The target is a DUF4365 domain-containing protein from Bacillota, possibly a single domain of it: MELSSYGLDVYTSEVDDHGIDFVVKFNNRFIEFQVKSILRTDYIFMTKRHWDITNESLYLFLMIFEQGKEPQPFIIPATAWRVPTDLLKIRDYDGLKSEPEYGMNLSRKNRPLLEEFMIDHFIKKLESI

The starting design is a helical minibinder of 63 residues: DEEKRERRRELYDELQRLIREYAIFLLALRSKAGRRNPELPRRLKILEEEMEKLWEILEEMEE

Co-folded model of the target and the binder:
């Protein structure tokens, strides 16, 4: 909205039960983003209640901070969790009261797996539509 | 300790706000109109510098 002069319509929500940080209208498509960052840890998660891996319009914007490096952004589609990998994890707590979750294991050995989620790849995909 | 914990939370929340703003401008820069707007690279650089400052402060507070 306020950013329309920059060619991007942005909508923010105060609804906490959705987990969405902002929605953008990009090339006539509505894209929903949740934002996460890594400051010191190698793992992030979203509860299944707040992360719908069947929603093709939902994306994670991930910012990684490391000593001696510039901050690095990545965009991961929620649907990527449909195929768990060493990077993309699903944790169910059967028999426990903890909520099931979707996670990313961002250990050093898994960091190269982020290459496919670099911003340029996301943009190229949207432009091909 | 309570004051330090509260300040850490405030700085962390501000950093998350800056990251969200950075994400928005980064996406705008990649749009057709945004590619030609020189203000977007300038805004992104300012945000990047602010995020780095906050992150450095947060790192020092872990000590």
């Amino acid at each position: 909205m306020e950013l329309s002069s920059y060619g991007l319509d942005v909508y923010t929500s105060e609804v906490d039960d959705h987990g969405i940080d902002f929605v953008v209208k990009f090339n006539n498509r509505f894209i929903e983003f949740q934002v996460k960052s890594i400051l010191r840890t190698d793992y992030i998660f979203m509860t299944k209640r707040h992360w719908d891996i069947t929603n093709e319009s939902l994306y994670l914007f991930l910012m990684i901070f490391e000593q001696g490096k510039e901050p690095q952004p990545f965009i991961i589609p929620a649907t990527a969790w449909r195929v768990p990998t060493d990077l993309l994890k699903i944790r169910d707590y059967d028999g426990l009261k903890s909520e099931p979750e979707y996670g990313m294991n961002l250990s050093r050995k898994n960091r190269p797996l982020l290459e496919e989620f670099m911003i340029d790849h996301f943009i190229k995909k949207l432009e091909s539509i | 300790d309570e004051e330090k914990r509260e300040r850490r939370r405030e700085l962390y929340d501000e950093l998350q706000r800056l990251i969200r703003e950075y994400a928005i401008f980064l996406l705008a820069l990649r749009s057709k109109a945004g590619r030609r707007n020189p203000e977007l690279p300038r805004r992104l650089k300012i945000l990047e510098e602010e995020m780095e400052k906050l992150w450095e402060i947060l790192e020092e507070m872990e000590e």

The site is a largely hydrophobic surface built around the target's strand residues Phe22, Val35, Phe61, Met63 and Phe65. Leu3 and Tyr6 border it, as do Ile119 and Ile123 on another helix and Leu39 and Arg40 on a loop. The binder lays its first helix across this surface, with its third helix alongside.

All structures and binding effects described here are computed predictions, and none has been measured. Each round mutates the parent sequence, meaning the best design so far, and is judged against it. Mutations always refer to the binder.

## Round 1: position 23

With p.Ala23Met, predicted affinity falls. Ala23, in the first helix, rests against the target's Phe22 and Phe61. Methionine keeps Phe61 but leaves Phe22 and reaches Val35 and Met63, while the binder's Ile19 loses Val35 and Phe61. The long side chain probably intrudes on space that its neighbour already fills well. The mutation is dropped.

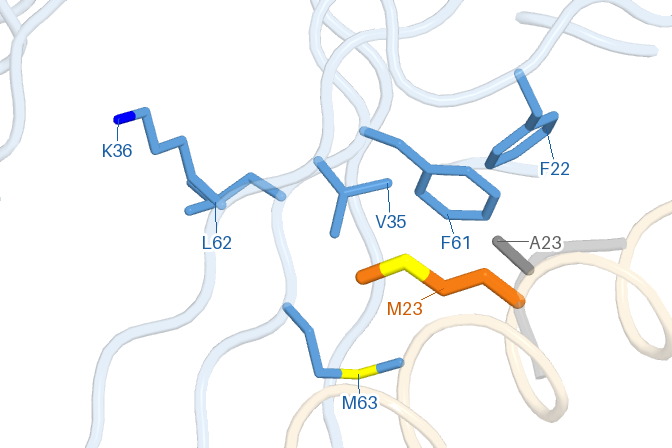
Close-up of p.Ala23Met near target Phe22, Val35, Phe61 and Met63, with the old side chain gray, the new one orange and target residues blue. These views use one predicted model apiece and draw its polar contacts as dashes; the text follows the consensus of the predictions, so the two can differ.

## Round 2: position 24

The mutation p.Ile24Val leaves predicted affinity about the same. Both side chains sit in the first helix against the target's Leu3, Val10 and Phe22. Valine is a carbon smaller but still branched and nonpolar, which seems sufficient for this patch. The parent sequence keeps isoleucine.

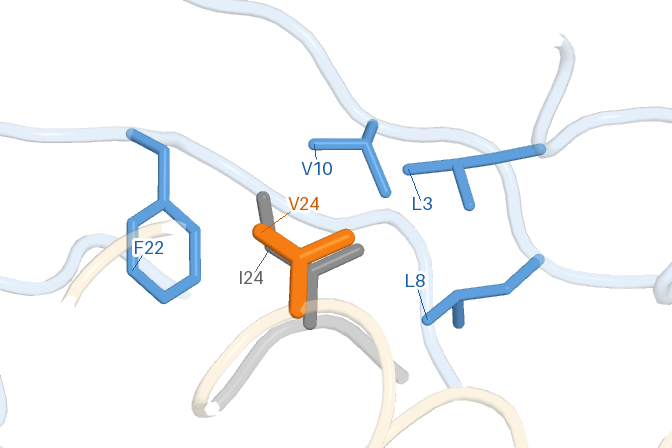
Position 24 in p.Ile24Val, with target Leu3, Leu8, Val10 and Phe22.

## Round 3: positions 15 and 30

Together, p.Leu15Tyr and p.Arg30Gln are predicted to weaken binding. Leu15 lies against the target's Leu39 and Phe65, whereas tyrosine only grazes Ser37 and Phe65. Further along the first helix, Arg30 forms a salt bridge with target Asp120. Neutral glutamine cannot replace it, though it keeps Ile123 and adds Ile119. Either the poorer packing or the lost charge pair could be responsible, and neither mutation is kept.

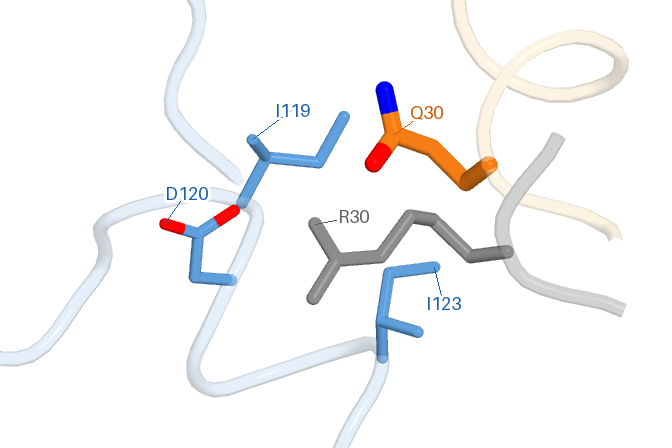
The p.Arg30Gln mutation beside target Ile119, Asp120 and Ile123.

## Round 4: positions 52 and 59

Combining p.Glu52Asn and p.Glu59Phe in the third helix makes little difference to predicted affinity. Asn52 touches the target's Pro71 as glutamate does. Phe59 gives up a salt bridge with target Arg40, but still lies against that residue and makes a backbone hydrogen bond to it. One interaction may compensate for the other. The parent sequence stands.

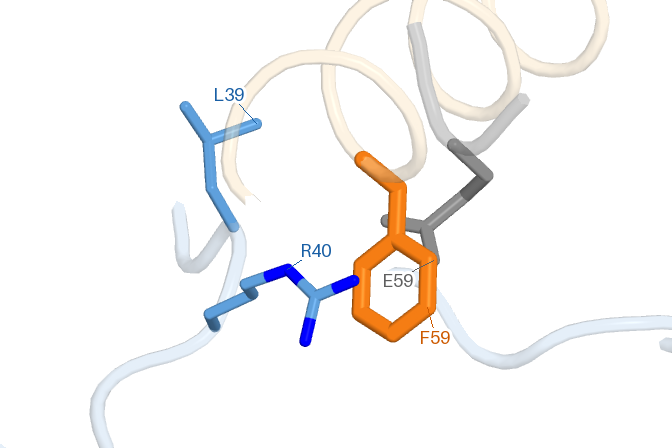
View of p.Glu59Phe with target Leu39 and Arg40.

## Round 5: positions 20 and 37

Predicted affinity is lower with p.Arg20Trp and p.Asn37Leu. Arg20, in the first helix, contacts the target's Asp21 and Phe22, and tryptophan exchanges Phe22 for Val35. In a binder loop, Leu37 meets target Tyr6 just as asparagine does. A flexible, positive side chain may suit the acidic Asp21 better than a rigid ring, but the pair does not isolate that effect. Both are discarded.

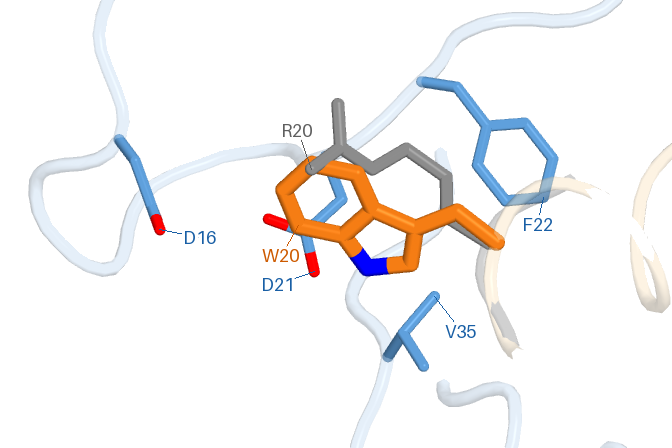
The p.Arg20Trp mutation among target Asp16, Asp21, Phe22 and Val35.

## Round 6: positions 24 and 27

With p.Ile24Glu and p.Leu27Glu, predicted affinity falls sharply. In the parent sequence, Ile24 covers the target's Leu3, Val10 and Phe22, and Leu27, a helical turn away, meets Val24, Phe33 and Phe122. The variant cannot be placed reliably on the target, so its contacts are unknown. Burying carboxylates among nonpolar groups strips them of water without supplying a partner, a likely cause, though each mutation's share is unresolved. Neither is retained.

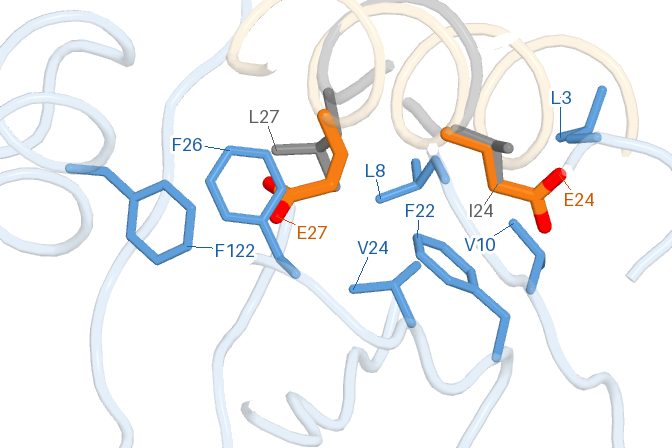
The p.Ile24Glu and p.Leu27Glu variant laid onto the parent's pose, near target Leu3, Val10, Phe22, Val24 and Phe122.

## Round 7: position 43

Predicted affinity holds steady with p.Arg43Gln. Arg43, in the third helix, hydrogen-bonds to the target's Tyr6, while the shorter glutamine finds no lasting partner. The bond apparently contributes little, as is common where water can take a polar group's place. Arginine stays.

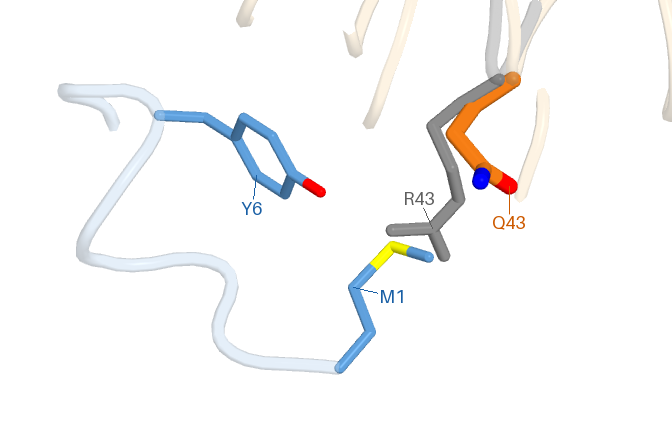
Close-up of p.Arg43Gln with target Met1 and Tyr6.

## Round 8: position 55

The mutation p.Trp55Tyr is predicted to strengthen binding. Trp55, in the third helix, lies against the target's Leu39, Phe65, Glu66 and Gln67. Tyrosine preserves all of this and adds a hydrogen bond to the backbone of Gln67. It plausibly gains by offering an aromatic ring for packing together with a hydroxyl for the loop's polar backbone. This variant becomes the parent sequence.

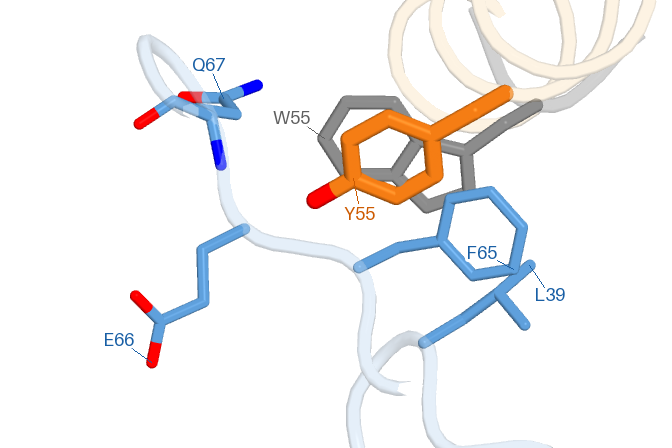
Position 55 in p.Trp55Tyr, with target Leu39, Phe65, Glu66 and Gln67.

## Round 9: positions 25 and 35

The pair p.Phe25Tyr and p.Arg35Asp leaves predicted affinity essentially unchanged. Either ring at position 25 of the first helix rests on the target's Leu3. In the second helix, aspartate abolishes the salt bridge from Arg35 to target Glu127, while the binder's Ala33 picks up target Gly7. The bridge seems dispensable, unless a gain elsewhere masks its loss. Neither mutation is adopted.

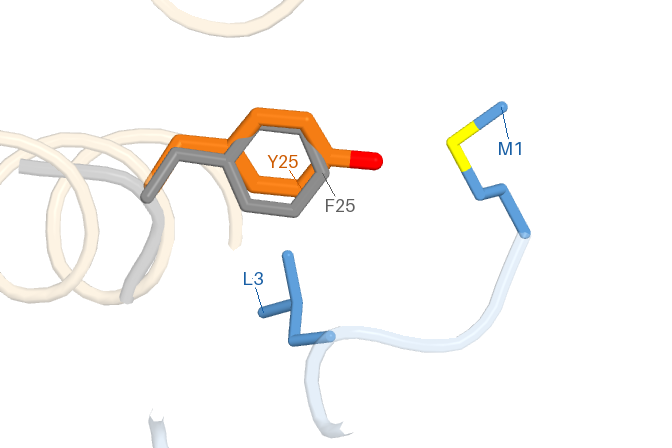
The p.Phe25Tyr mutation next to target Met1 and Leu3.

## Round 10: positions 23 and 39

With p.Ala23Pro and p.Glu39Asn, predicted affinity is about level with that of the parent sequence. Proline often disrupts helices, but here it keeps alanine's contacts with the target's Phe22 and Phe61, with some rearrangement nearby. Its compactness may explain why it is tolerated when methionine is not. Glu39, in the third helix, only brushes target Tyr6, so little is lost when asparagine lets go. The pair is set aside.

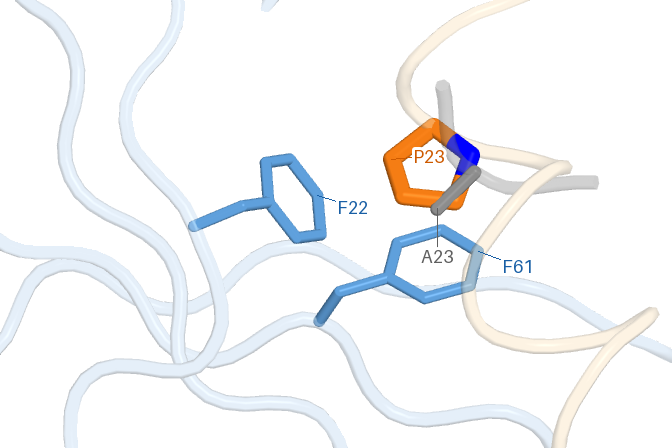
View of p.Ala23Pro with target Phe22 and Phe61.

## Round 11: position 22

The mutation p.Tyr22Ala is expected to reduce affinity greatly. Tyr22 extends from the first helix onto the target's Met63 and Pro73, whereas alanine scarcely reaches Met63. The binder's Tyr12 and Leu15 also lose target Leu39, and Leu15 loses Phe65. New contacts with target Ser37 do not compensate. The ring probably both fills space and helps seat the helix, and it is retained.

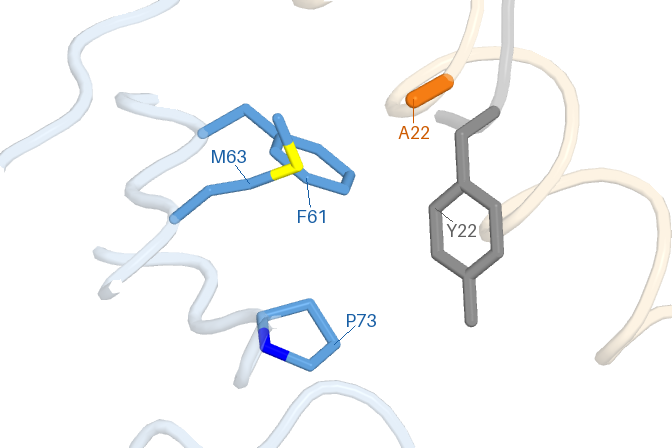
The p.Tyr22Ala mutation facing target Phe61, Met63 and Pro73.

## Round 12: positions 15 and 26

Predicted affinity is much lower with p.Leu15Asn and p.Leu26Gln. Asn15 abandons leucine's contacts with the target's Leu39 and Phe65. Leu26 touches target Phe61, Pro73 and Ile119, of which glutamine keeps only Phe61. Polar amides are presumably poor substitutes for leucine on these nonpolar patches of the site. Both rounds that replace Leu15 fare worse, but each includes another mutation, so its own contribution remains uncertain. Both leucines stay.

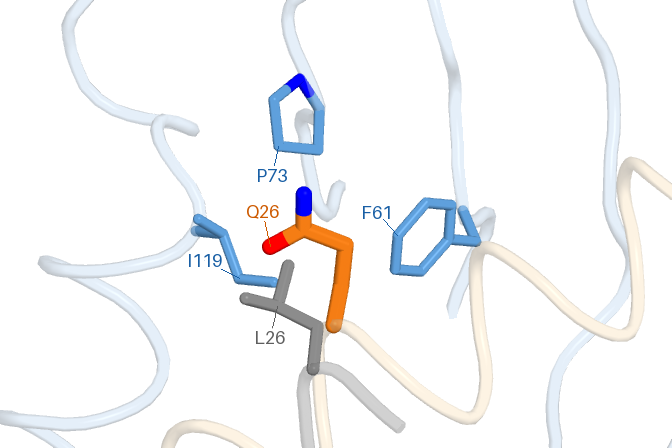
Close-up of p.Leu26Gln with target Phe61, Pro73 and Ile119.

## Round 13: position 19

Little happens to predicted affinity with p.Ile19Val. Ile19, in the first helix, sits among the target's Val35, Phe61, Met63 and Phe65, and valine loses only Phe61. As at position 24, a slightly smaller branched side chain appears adequate. The parent sequence is unchanged.

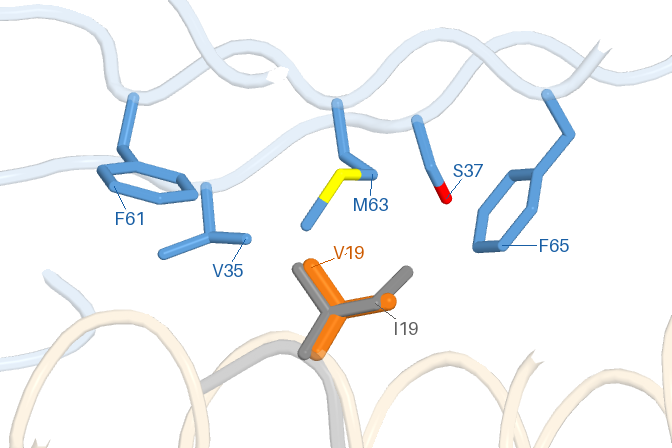
Position 19 in p.Ile19Val, among target Val35, Phe61, Met63 and Phe65.

## Round 14: position 39

The mutation p.Glu39Asp has no clear effect on predicted affinity. Aspartate keeps the charge but is shorter, and the faint contact with the target's Tyr6 disappears. Along with round 10, this suggests that the position matters little to the interface. Glutamate remains.

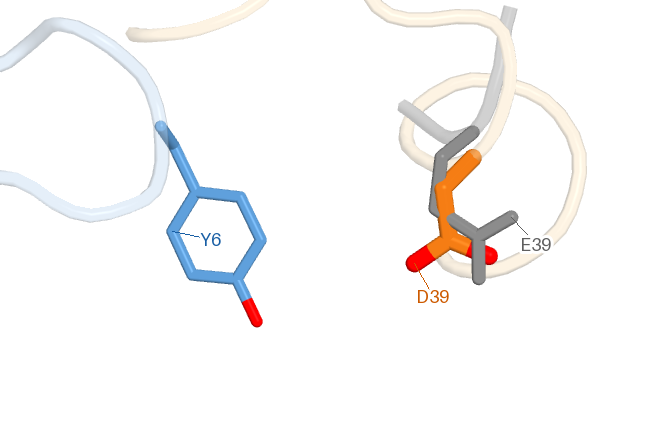
The p.Glu39Asp mutation near target Tyr6.

## Round 15: positions 23 and 55

Introducing p.Ala23Val and p.Tyr55Val is expected to reduce affinity. Val23 retains the target's Phe22 and Phe61, although the binder's adjacent Ile24 loses Phe22. Val55 still meets target Leu39 and Phe65 but no longer reaches Glu66 or Gln67, and the hydrogen bond is gone. A salt bridge to target Arg40 also passes from the binder's Glu59 to Glu63. Crowding at position 23, underfilling at position 55 or both could explain the decline. The pair is dropped.

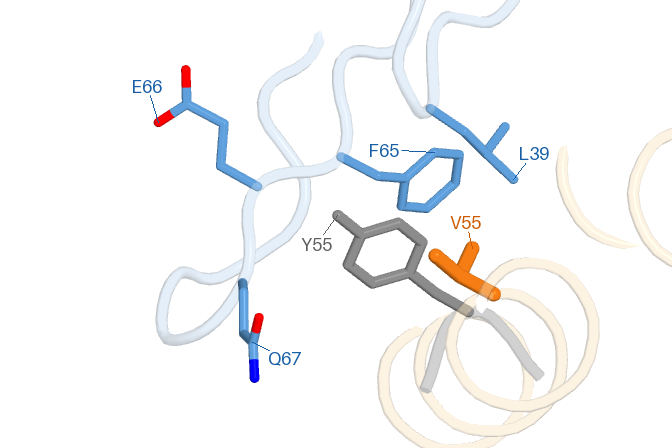
View of p.Tyr55Val with target Leu39, Phe65, Glu66 and Gln67.

## Round 16: positions 8 and 16

With p.Arg8Leu and p.Gln16His, both in the first helix, predicted affinity rises. Neither arginine nor leucine at position 8 makes a persistent target contact. Gln16 hydrogen-bonds to the target's Ser37, whereas histidine bonds to Asp21 and lies against Val35. Its ring can serve a polar and a nonpolar neighbour at once, which may explain the gain, though an indirect effect of Leu8 cannot be excluded. Both mutations are carried forward.

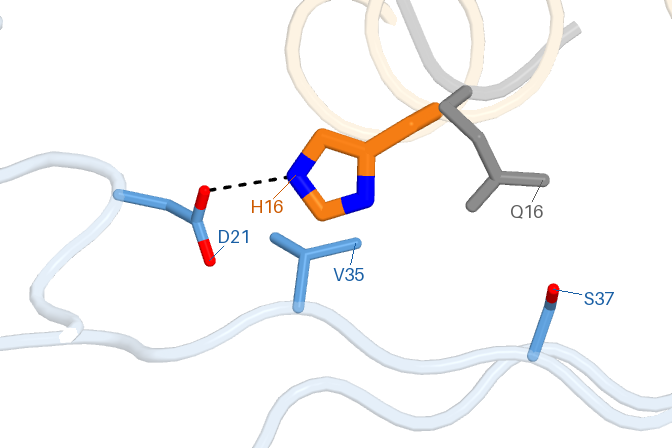
The p.Gln16His mutation with target Asp21, Val35 and Ser37.

## The resulting design

The best design carries p.Arg8Leu, p.Gln16His and p.Trp55Tyr: DEEKRERLRELYDELHRLIREYAIFLLALRSKAGRRNPELPRRLKILEEEMEKLYEILEEMEE

Its predicted affinity is much higher than that of the starting design, and its interface is modelled with confidence.

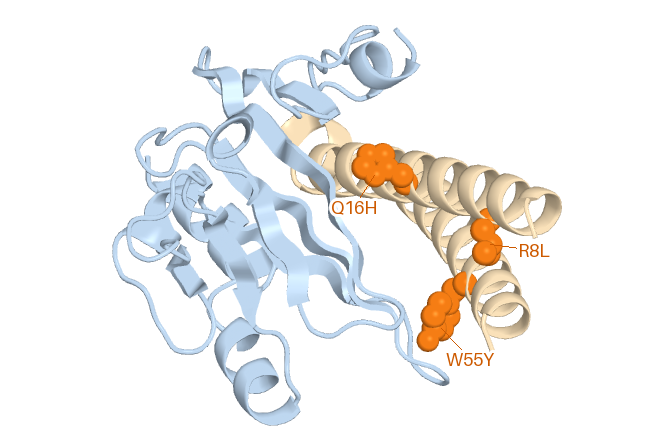
The whole final complex, with the target pale blue, the binder pale orange and side chains that differ from the start as orange spheres.

## What the target wants from a binder

The predictions favor a nonpolar face on the binder's first helix, carried by Leu15, Ile19, Tyr22, Ala23, Ile24, Leu26 and Leu27. The clearest requirement is a large side chain such as tyrosine at position 22, over target Met63. Position 23, against target Phe22 and Phe61, does best with a compact residue, while positions 19 and 24 accept isoleucine or valine. Leucine is favored at positions 15, 26 and 27, on evidence from paired mutations only.

Around this core, the predictions favor rings that also hydrogen-bond: tyrosine at position 55 for the backbone of target Gln67 and, less certainly, histidine at position 16 for target Asp21. Arg20 and Arg30 appear worth keeping, though neither is tested alone. Binder positions 35, 39, 43, 52 and 59 tolerate the replacements tried.

The changes to avoid, according to these predictions, are putting charges or polar amides on the nonpolar face, lengthening the side chain at position 23 and removing the ring at position 22 or, probably, position 55.